Q: The target is an IreB family regulatory phosphoprotein, with this sequence: MDNSTITFSLDEVREADMKRILLTVYDALKEKGYNPISQLVGYLLSEDPTYITTHNNARSLIRRIDRDELLKAMVRSYLGE

The starting binder is an antibody Fv, numbered sequentially along each chain: VH: QVQLVQSGAEVKKPGSSVKVSCKASGGISGLQVISWVRQAPGQGLEWMGWILITAGLPNYAQKFQGRVIITADESSNTAYMELNSLKSEDTAVYYCAKYNIEDDPDTGEPSNISLDIWGQGTMVTVSS VL: DIVLTQTPLSLPVSLGDQASISCRSSQSLLDSNGNTFFHWYLQKPGQSPKLLIYKVSNRASGVPDRFSGSGSGTDFTLKISRVEAEDLGVYFCSQVNYHLIVTFGAGTKLELK

Predicted starting complex, target first:
Amino acid sequence: MDNSTITFSLDEVREADMKRILLTVYDALKEKGYNPISQLVGYLLSEDPTYITTHNNARSLIRRIDRDELLKAMVRSYLGE
Amino acid sequence: QVQLVQSGAEVKKPGSSVKVSCKASGGISGLQVISWVRQAPGQGLEWMGWILITAGLPNYAQKFQGRVIITADESSNTAYMELNSLKSEDTAVYYCAKYNIEDDPDTGEPSNISLDIWGQGTMVTVSS
Amino acid sequence: DIVLTQTPLSLPVSLGDQASISCRSSQSLLDSNGNTFFHWYLQKPGQSPKLLIYKVSNRASGVPDRFSGSGSGTDFTLKISRVEAEDLGVYFCSQVNYHLIVTFGAGTKLELK
């Protein structure tokens, strides 16, 4: 239906929160000279938070994301869903 | 423990605007979504809208659409509610309140959605 | 739109009485996940509302055992087994949905006879 008067579901709120955290973590990794994608993939595959710099509280921020929910969102996005 | 502290009382003239602040302090856990609720003297509670502080993403009650602007400053963990074109019937105590959103750890589905922490309220008086 | 109708709007009591407050929803609040995000708040004179009962029947932290909530679907009840002076104030029922939209009942004033 037309969404010109926007209401946001809780799922959309959670995705917006997660995206904001990821952008902050990405920028922190880049500022410290890492390849941000390589470090994020390392974290996602290992659950080892030390892949993520402590710069700008990025390590603490990434721990706030449910890893399963992040992976689901990425798969949905890649599949165009 | 999370606390919500609001800005002080305001007296405004009809046709002007008011901006009320709500600072969340204490431990940060879970989503930071702040609701705005008002209460006219001797009357009930009226929901106005909410904001996700981290993304600055608001949602508005239909009644207030076009008159209310809800914003956030993530760095200070503060939400703002601005009400424009004030009328005498906008005289009320304005509350902010934080959503408590809990998930079932087994299913990941929400197991609770409630407003559990409330600010002290901000009296806004609109008079000529 | 969901409408919550509270009865009574005023409930005069003597201390030690049992009190009962009803809230009826225009639509069932049982959602597709089996949850009912229906809550009770107490607003004491001069104070902000405080969460009293969440999810129909769960007492919030620090709420004494004399408060109990029950109901399902469209009909909900708050009971106070023995009213104390600190229980006086206005009771609001409320619901929240998955868009974080909140509805309140009109309130029930619990007051001394």

Where do they meet?

A: Every structure and effect on binding here is computed from a model of the complex, not measured. The Fv covers a target loop around F8 and the following helix. Heavy L31, W50, L52 and L57 cover a patch containing target F8 and V13, while both CDR3 loops meet target L10. Target R14, D17 and R20 pair with heavy D103, T54 and E74, respectively.

Q: What does heavy N59S do?

A: Heavy N59, in CDR-H2, only grazes target I6 and T7. The modelled interface improves, and this becomes the parent sequence. Serine hydrogen-bonds to the backbone of target I6, probably because its shorter side chain places a hydroxyl at a suitable distance.

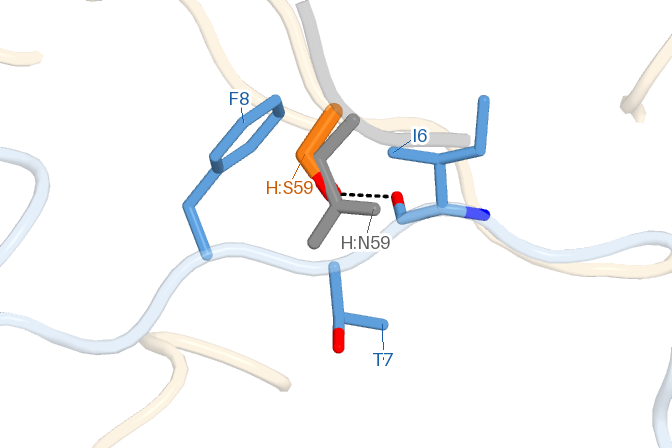
Heavy N59S beside target I6, T7 and F8, with the old side chain gray, the new one orange and target residues blue. Only one of the repeated predictions is pictured each time, with dashes for its possible hydrogen bonds; only those that persist from model to model count as bonds in the text.

Q: And heavy T54N?

A: This CDR-H2 threonine rests against target D17 and hydrogen-bonds to it. Asparagine is strongly disfavored by the calculation. No reliable pose emerges, but the longer amide may be unable to reproduce the hydroxyl's geometry.

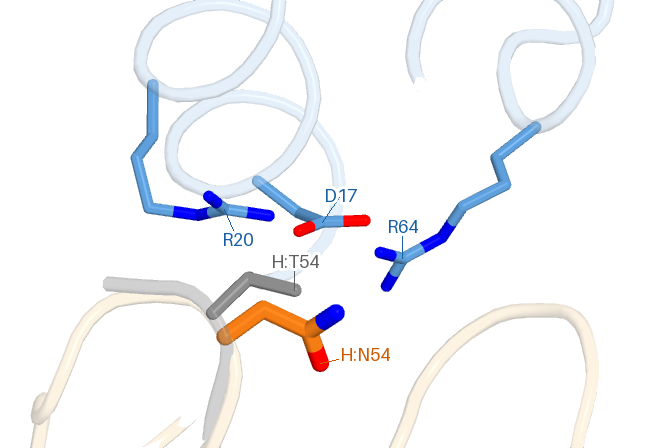
Heavy T54N near target D17, R20 and R64.

Q: What about heavy S59E?

A: It replaces the serine bonded to the target I6 backbone. The variant is far inferior by the score and cannot be placed with confidence. Glutamate is longer and normally cannot donate a hydrogen bond, either of which could matter beside a backbone.

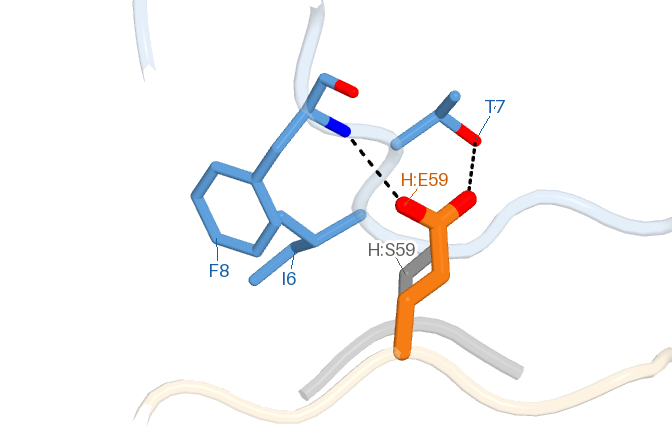
Heavy S59E alongside target I6, T7 and F8.

Q: How does heavy I101K + light L100R fare?

A: Both original CDR3 residues lie against target L10. The modelled interface deteriorates sharply, leaving no dependable pose. Positive charges probably make a poor surround for leucine, though neither substitution is isolated.

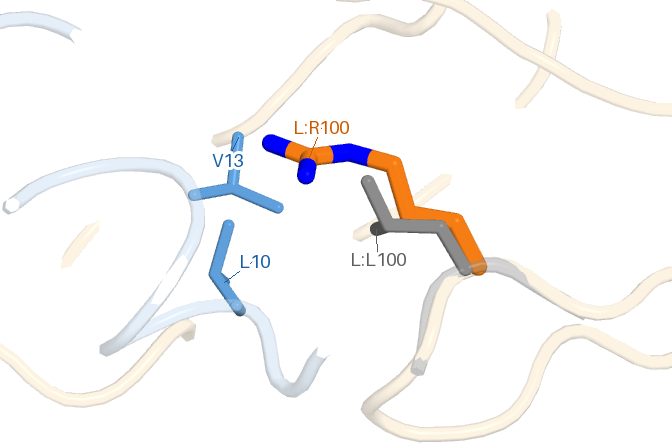
Light L100R, laid onto the earlier pose, with target L10 and V13.

Q: What happens with heavy L57W?

A: Heavy L57, in CDR-H2, contacts target F8. The tryptophan variant is predicted to bind much more weakly. Its placement is uncertain; the large indole may not fit where leucine does.

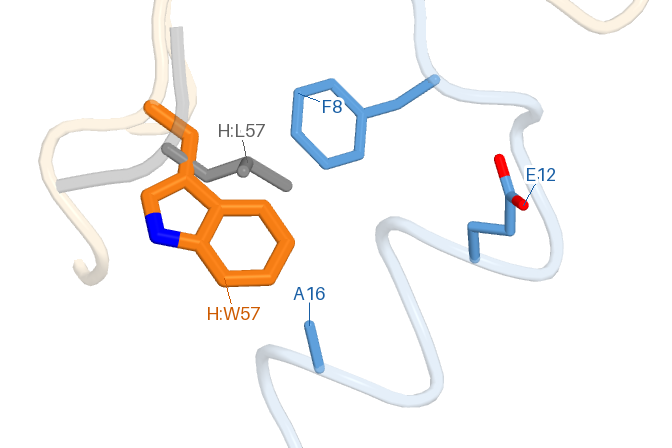
Heavy L57W with target F8, E12 and A16.

Q: And the step to heavy I53L + S59N?

A: Heavy I53 has no consistent target contact, whereas S59 bonds to the target I6 backbone. The pair is inferior by the score. Heavy L53 likewise makes no steady contact, and N59 leans on target T7 without the hydrogen bond. Reversing the first substitution is the likely cost, although I53L could contribute.

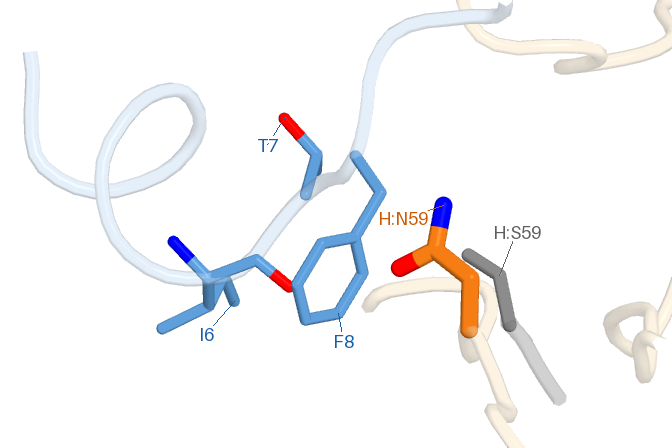
Heavy S59N next to target I6, T7 and F8.

Q: What does heavy L31D do?

A: This CDR-H1 leucine lies across target V13, R14 and D17. The calculation heavily disfavors aspartate and yields no trustworthy pose. Although target R14 offers an opposite charge, lost nonpolar packing and repulsion from target D17 plausibly outweigh it.

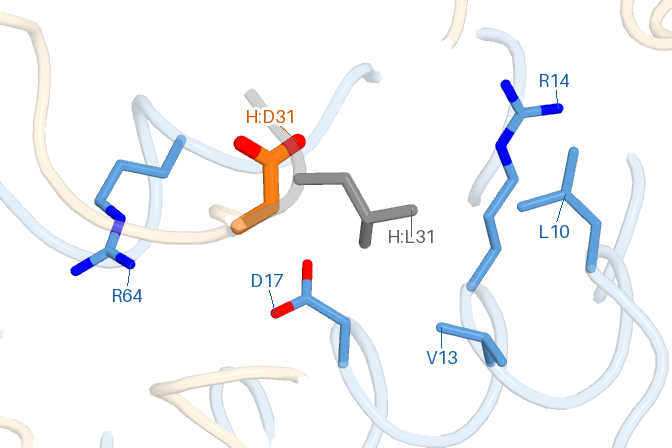
Heavy L31D, overlaid on the earlier pose, among target L10, V13, R14, D17 and R64.

Q: How about heavy V33M + T54Y?

A: Heavy V33, in CDR-H1, just brushes target V13, and heavy T54 bonds to target D17. Predicted binding is far weaker, with no clear placement. Both side chains grow, so crowding is plausible, as is loss of the hydrogen bond; their effects cannot be separated.

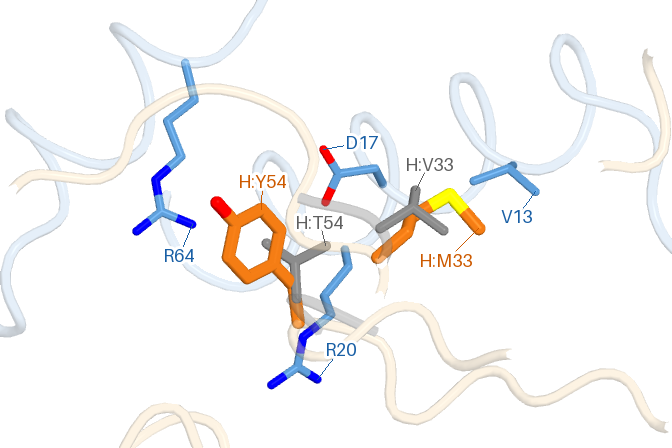
Heavy V33M + T54Y with target V13, D17, R20 and R64.

Q: And heavy W50A + D103S?

A: Heavy W50, in CDR-H2, covers target F8 and V13, while heavy D103, in CDR-H3, forms a salt bridge with target R14. The modelled interface deteriorates greatly. New contacts cannot be read reliably, but losing the broad ring, the charge pair or both could account for it.

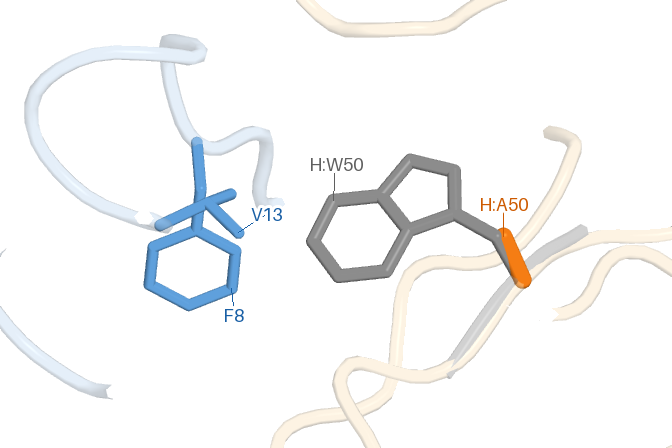
Heavy W50A, placed on the earlier pose, beside target F8 and V13.

Q: What comes of heavy L57R?

A: The leucine against target F8 gives way to arginine. The result is far inferior by the score, and its pose is unresolved. A long, charged side chain probably suits this nonpolar contact poorly.

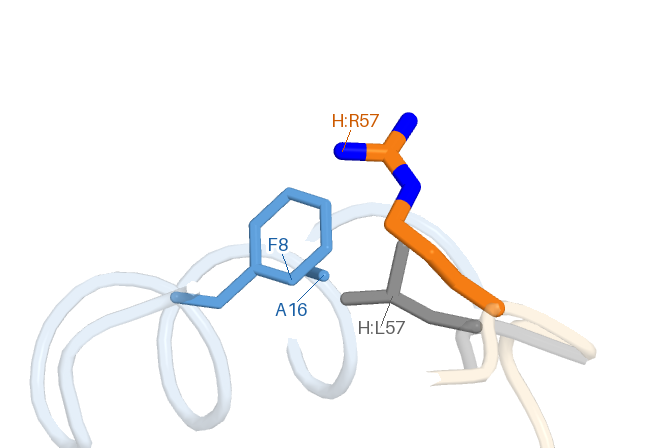
Heavy L57R, superimposed on the earlier pose, near target F8 and A16.

Q: What about heavy S59V + I101Q?

A: The serine bonds to the target I6 backbone, and the isoleucine touches target L10. This step is strongly disfavored by the calculation, with no convincing arrangement of the complex. Valine lacks the hydroxyl and glutamine makes a hydrophobic contact polar, so either may be responsible.

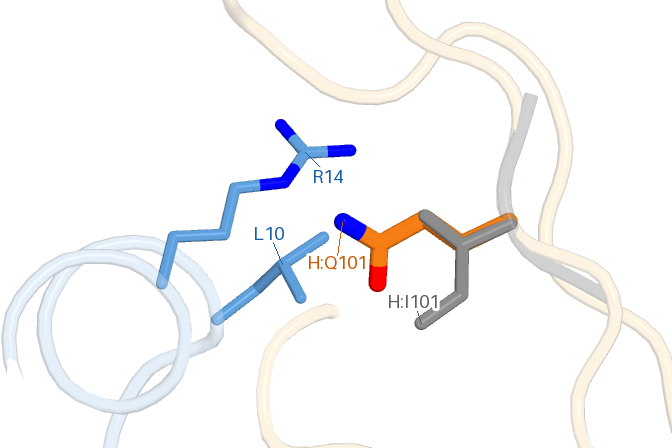
Heavy I101Q, laid onto the earlier pose, with target L10 and R14.

Q: How does light L100M fare?

A: This CDR-L3 leucine sits against target L10. With methionine, the Fv is predicted to bind much more weakly. There are no reliable contacts to explain why. Since methionine is also nonpolar, leucine's branched shape may matter.

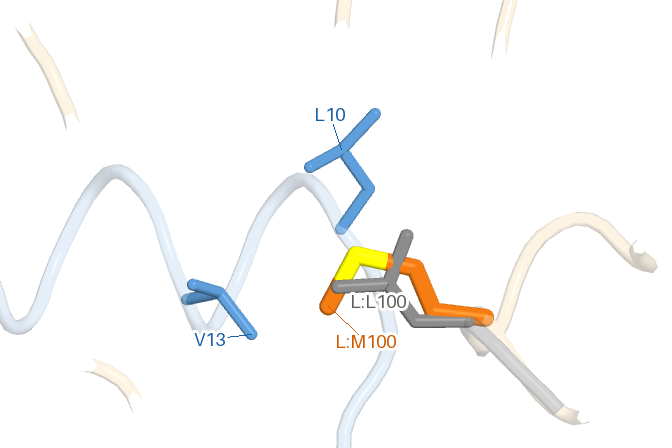
Light L100M, overlaid on the earlier pose, beside target L10 and V13.

Q: And heavy P58K + P110V?

A: Heavy P58, in CDR-H2, skims target F8, and heavy P110, in CDR-H3, contacts target L10. The pair is superior by the score and joins heavy N59S in the parent sequence. Heavy K58 only lightly touches target I6 and F8, heavy V110 keeps the contact with target L10, and heavy L57 now reaches target A16. Removing prolines may let the loops settle more closely, but neither substitution can be credited alone.

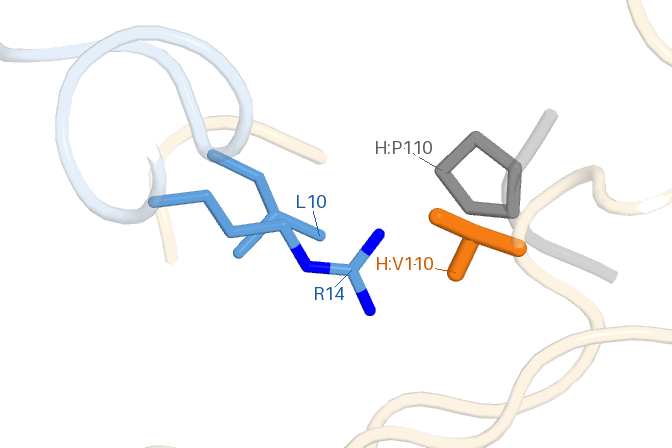
Heavy P110V with target L10 and R14.

Q: What does heavy L57F do?

A: In this parent sequence, heavy L57 touches target F8, V13 and A16. The modelled interface deteriorates severely. Phenylalanine keeps target F8 and A16 but loses V13, and a new contact between heavy I113 and target L10 does not compensate. Taken with tryptophan and arginine, this suggests a space that fits leucine better than larger side chains.

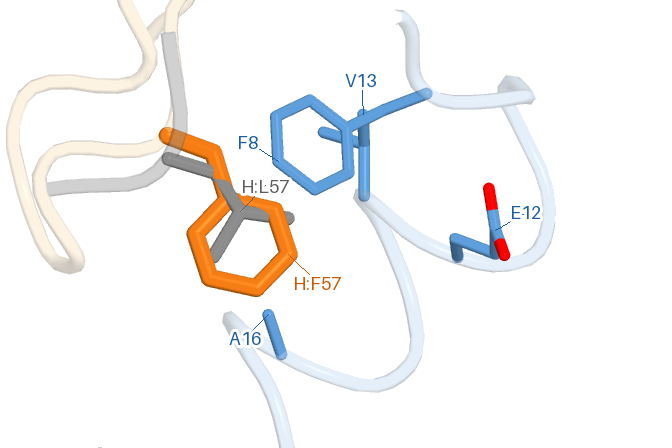
Heavy L57F among target F8, E12, V13 and A16.

Q: What about heavy T54S + S59N?

A: The threonine hydrogen-bonds to target D17, and the serine to the target I6 backbone. The calculation disfavors the pair. Heavy S54 retains its bond to target D17 and adds a backbone hydrogen bond to target R20, while heavy N59 trades the I6 bond for contact with target T7. That trade is the likelier cost, given the other comparisons involving N59, but T54S is not tested alone.

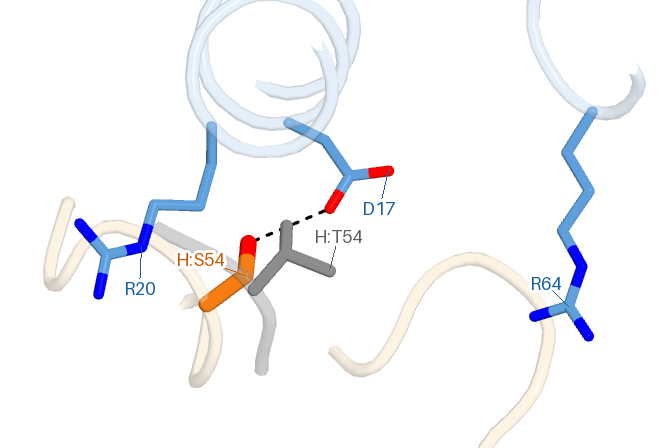
Heavy T54S near target D17, R20 and R64.

Q: Which design comes out best overall?

A: Heavy P58K + N59S + P110V is far superior to the start by the score, with moderate confidence in its predicted interface. Its sequence is: VH: QVQLVQSGAEVKKPGSSVKVSCKASGGISGLQVISWVRQAPGQGLEWMGWILITAGLKSYAQKFQGRVIITADESSNTAYMELNSLKSEDTAVYYCAKYNIEDDPDTGEVSNISLDIWGQGTMVTVSS VL: DIVLTQTPLSLPVSLGDQASISCRSSQSLLDSNGNTFFHWYLQKPGQSPKLLIYKVSNRASGVPDRFSGSGSGTDFTLKISRVEAEDLGVYFCSQVNYHLIVTFGAGTKLELK

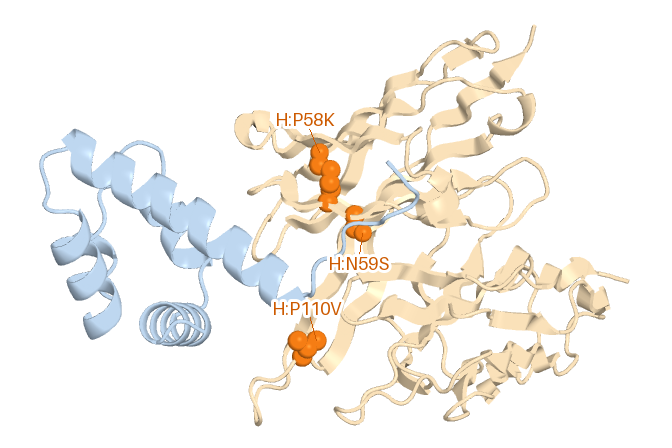
The final complex, with the target pale blue, the binder pale orange and side chains that differ from the start as orange spheres.

Q: What does this target want from a binder?

A: The predictions favor a closely fitted nonpolar center. Heavy W50 and the leucines at heavy 31, 52 and 57 cover target F8, V13 and A16. Heavy I101, heavy V110 and light L100 surround target L10 with branched aliphatic side chains, although the evidence for heavy 50, 101 and 110 comes from paired substitutions.

Around that center, they favor small hydroxyl side chains: heavy S59 for the target I6 backbone and heavy T54 for target D17. The best model also keeps salt bridges from heavy D103 to target R14 and from framework heavy E74 to target R20, though D103 lies near the like charge of target D66. Light Y98 bonds backbone to backbone with target L10, and light H99 lies along target T7, F8 and S9. Heavy L52 and E74 and light Y98 and H99 are never varied, so their roles rest on modelled contacts alone.

The predictions argue against charges on the nonpolar patches and against larger side chains at heavy 54, 57 and 59. They also warn against treating hydrophobic residues as interchangeable, since even phenylalanine at heavy 57 and methionine at light 100 are strongly disfavored.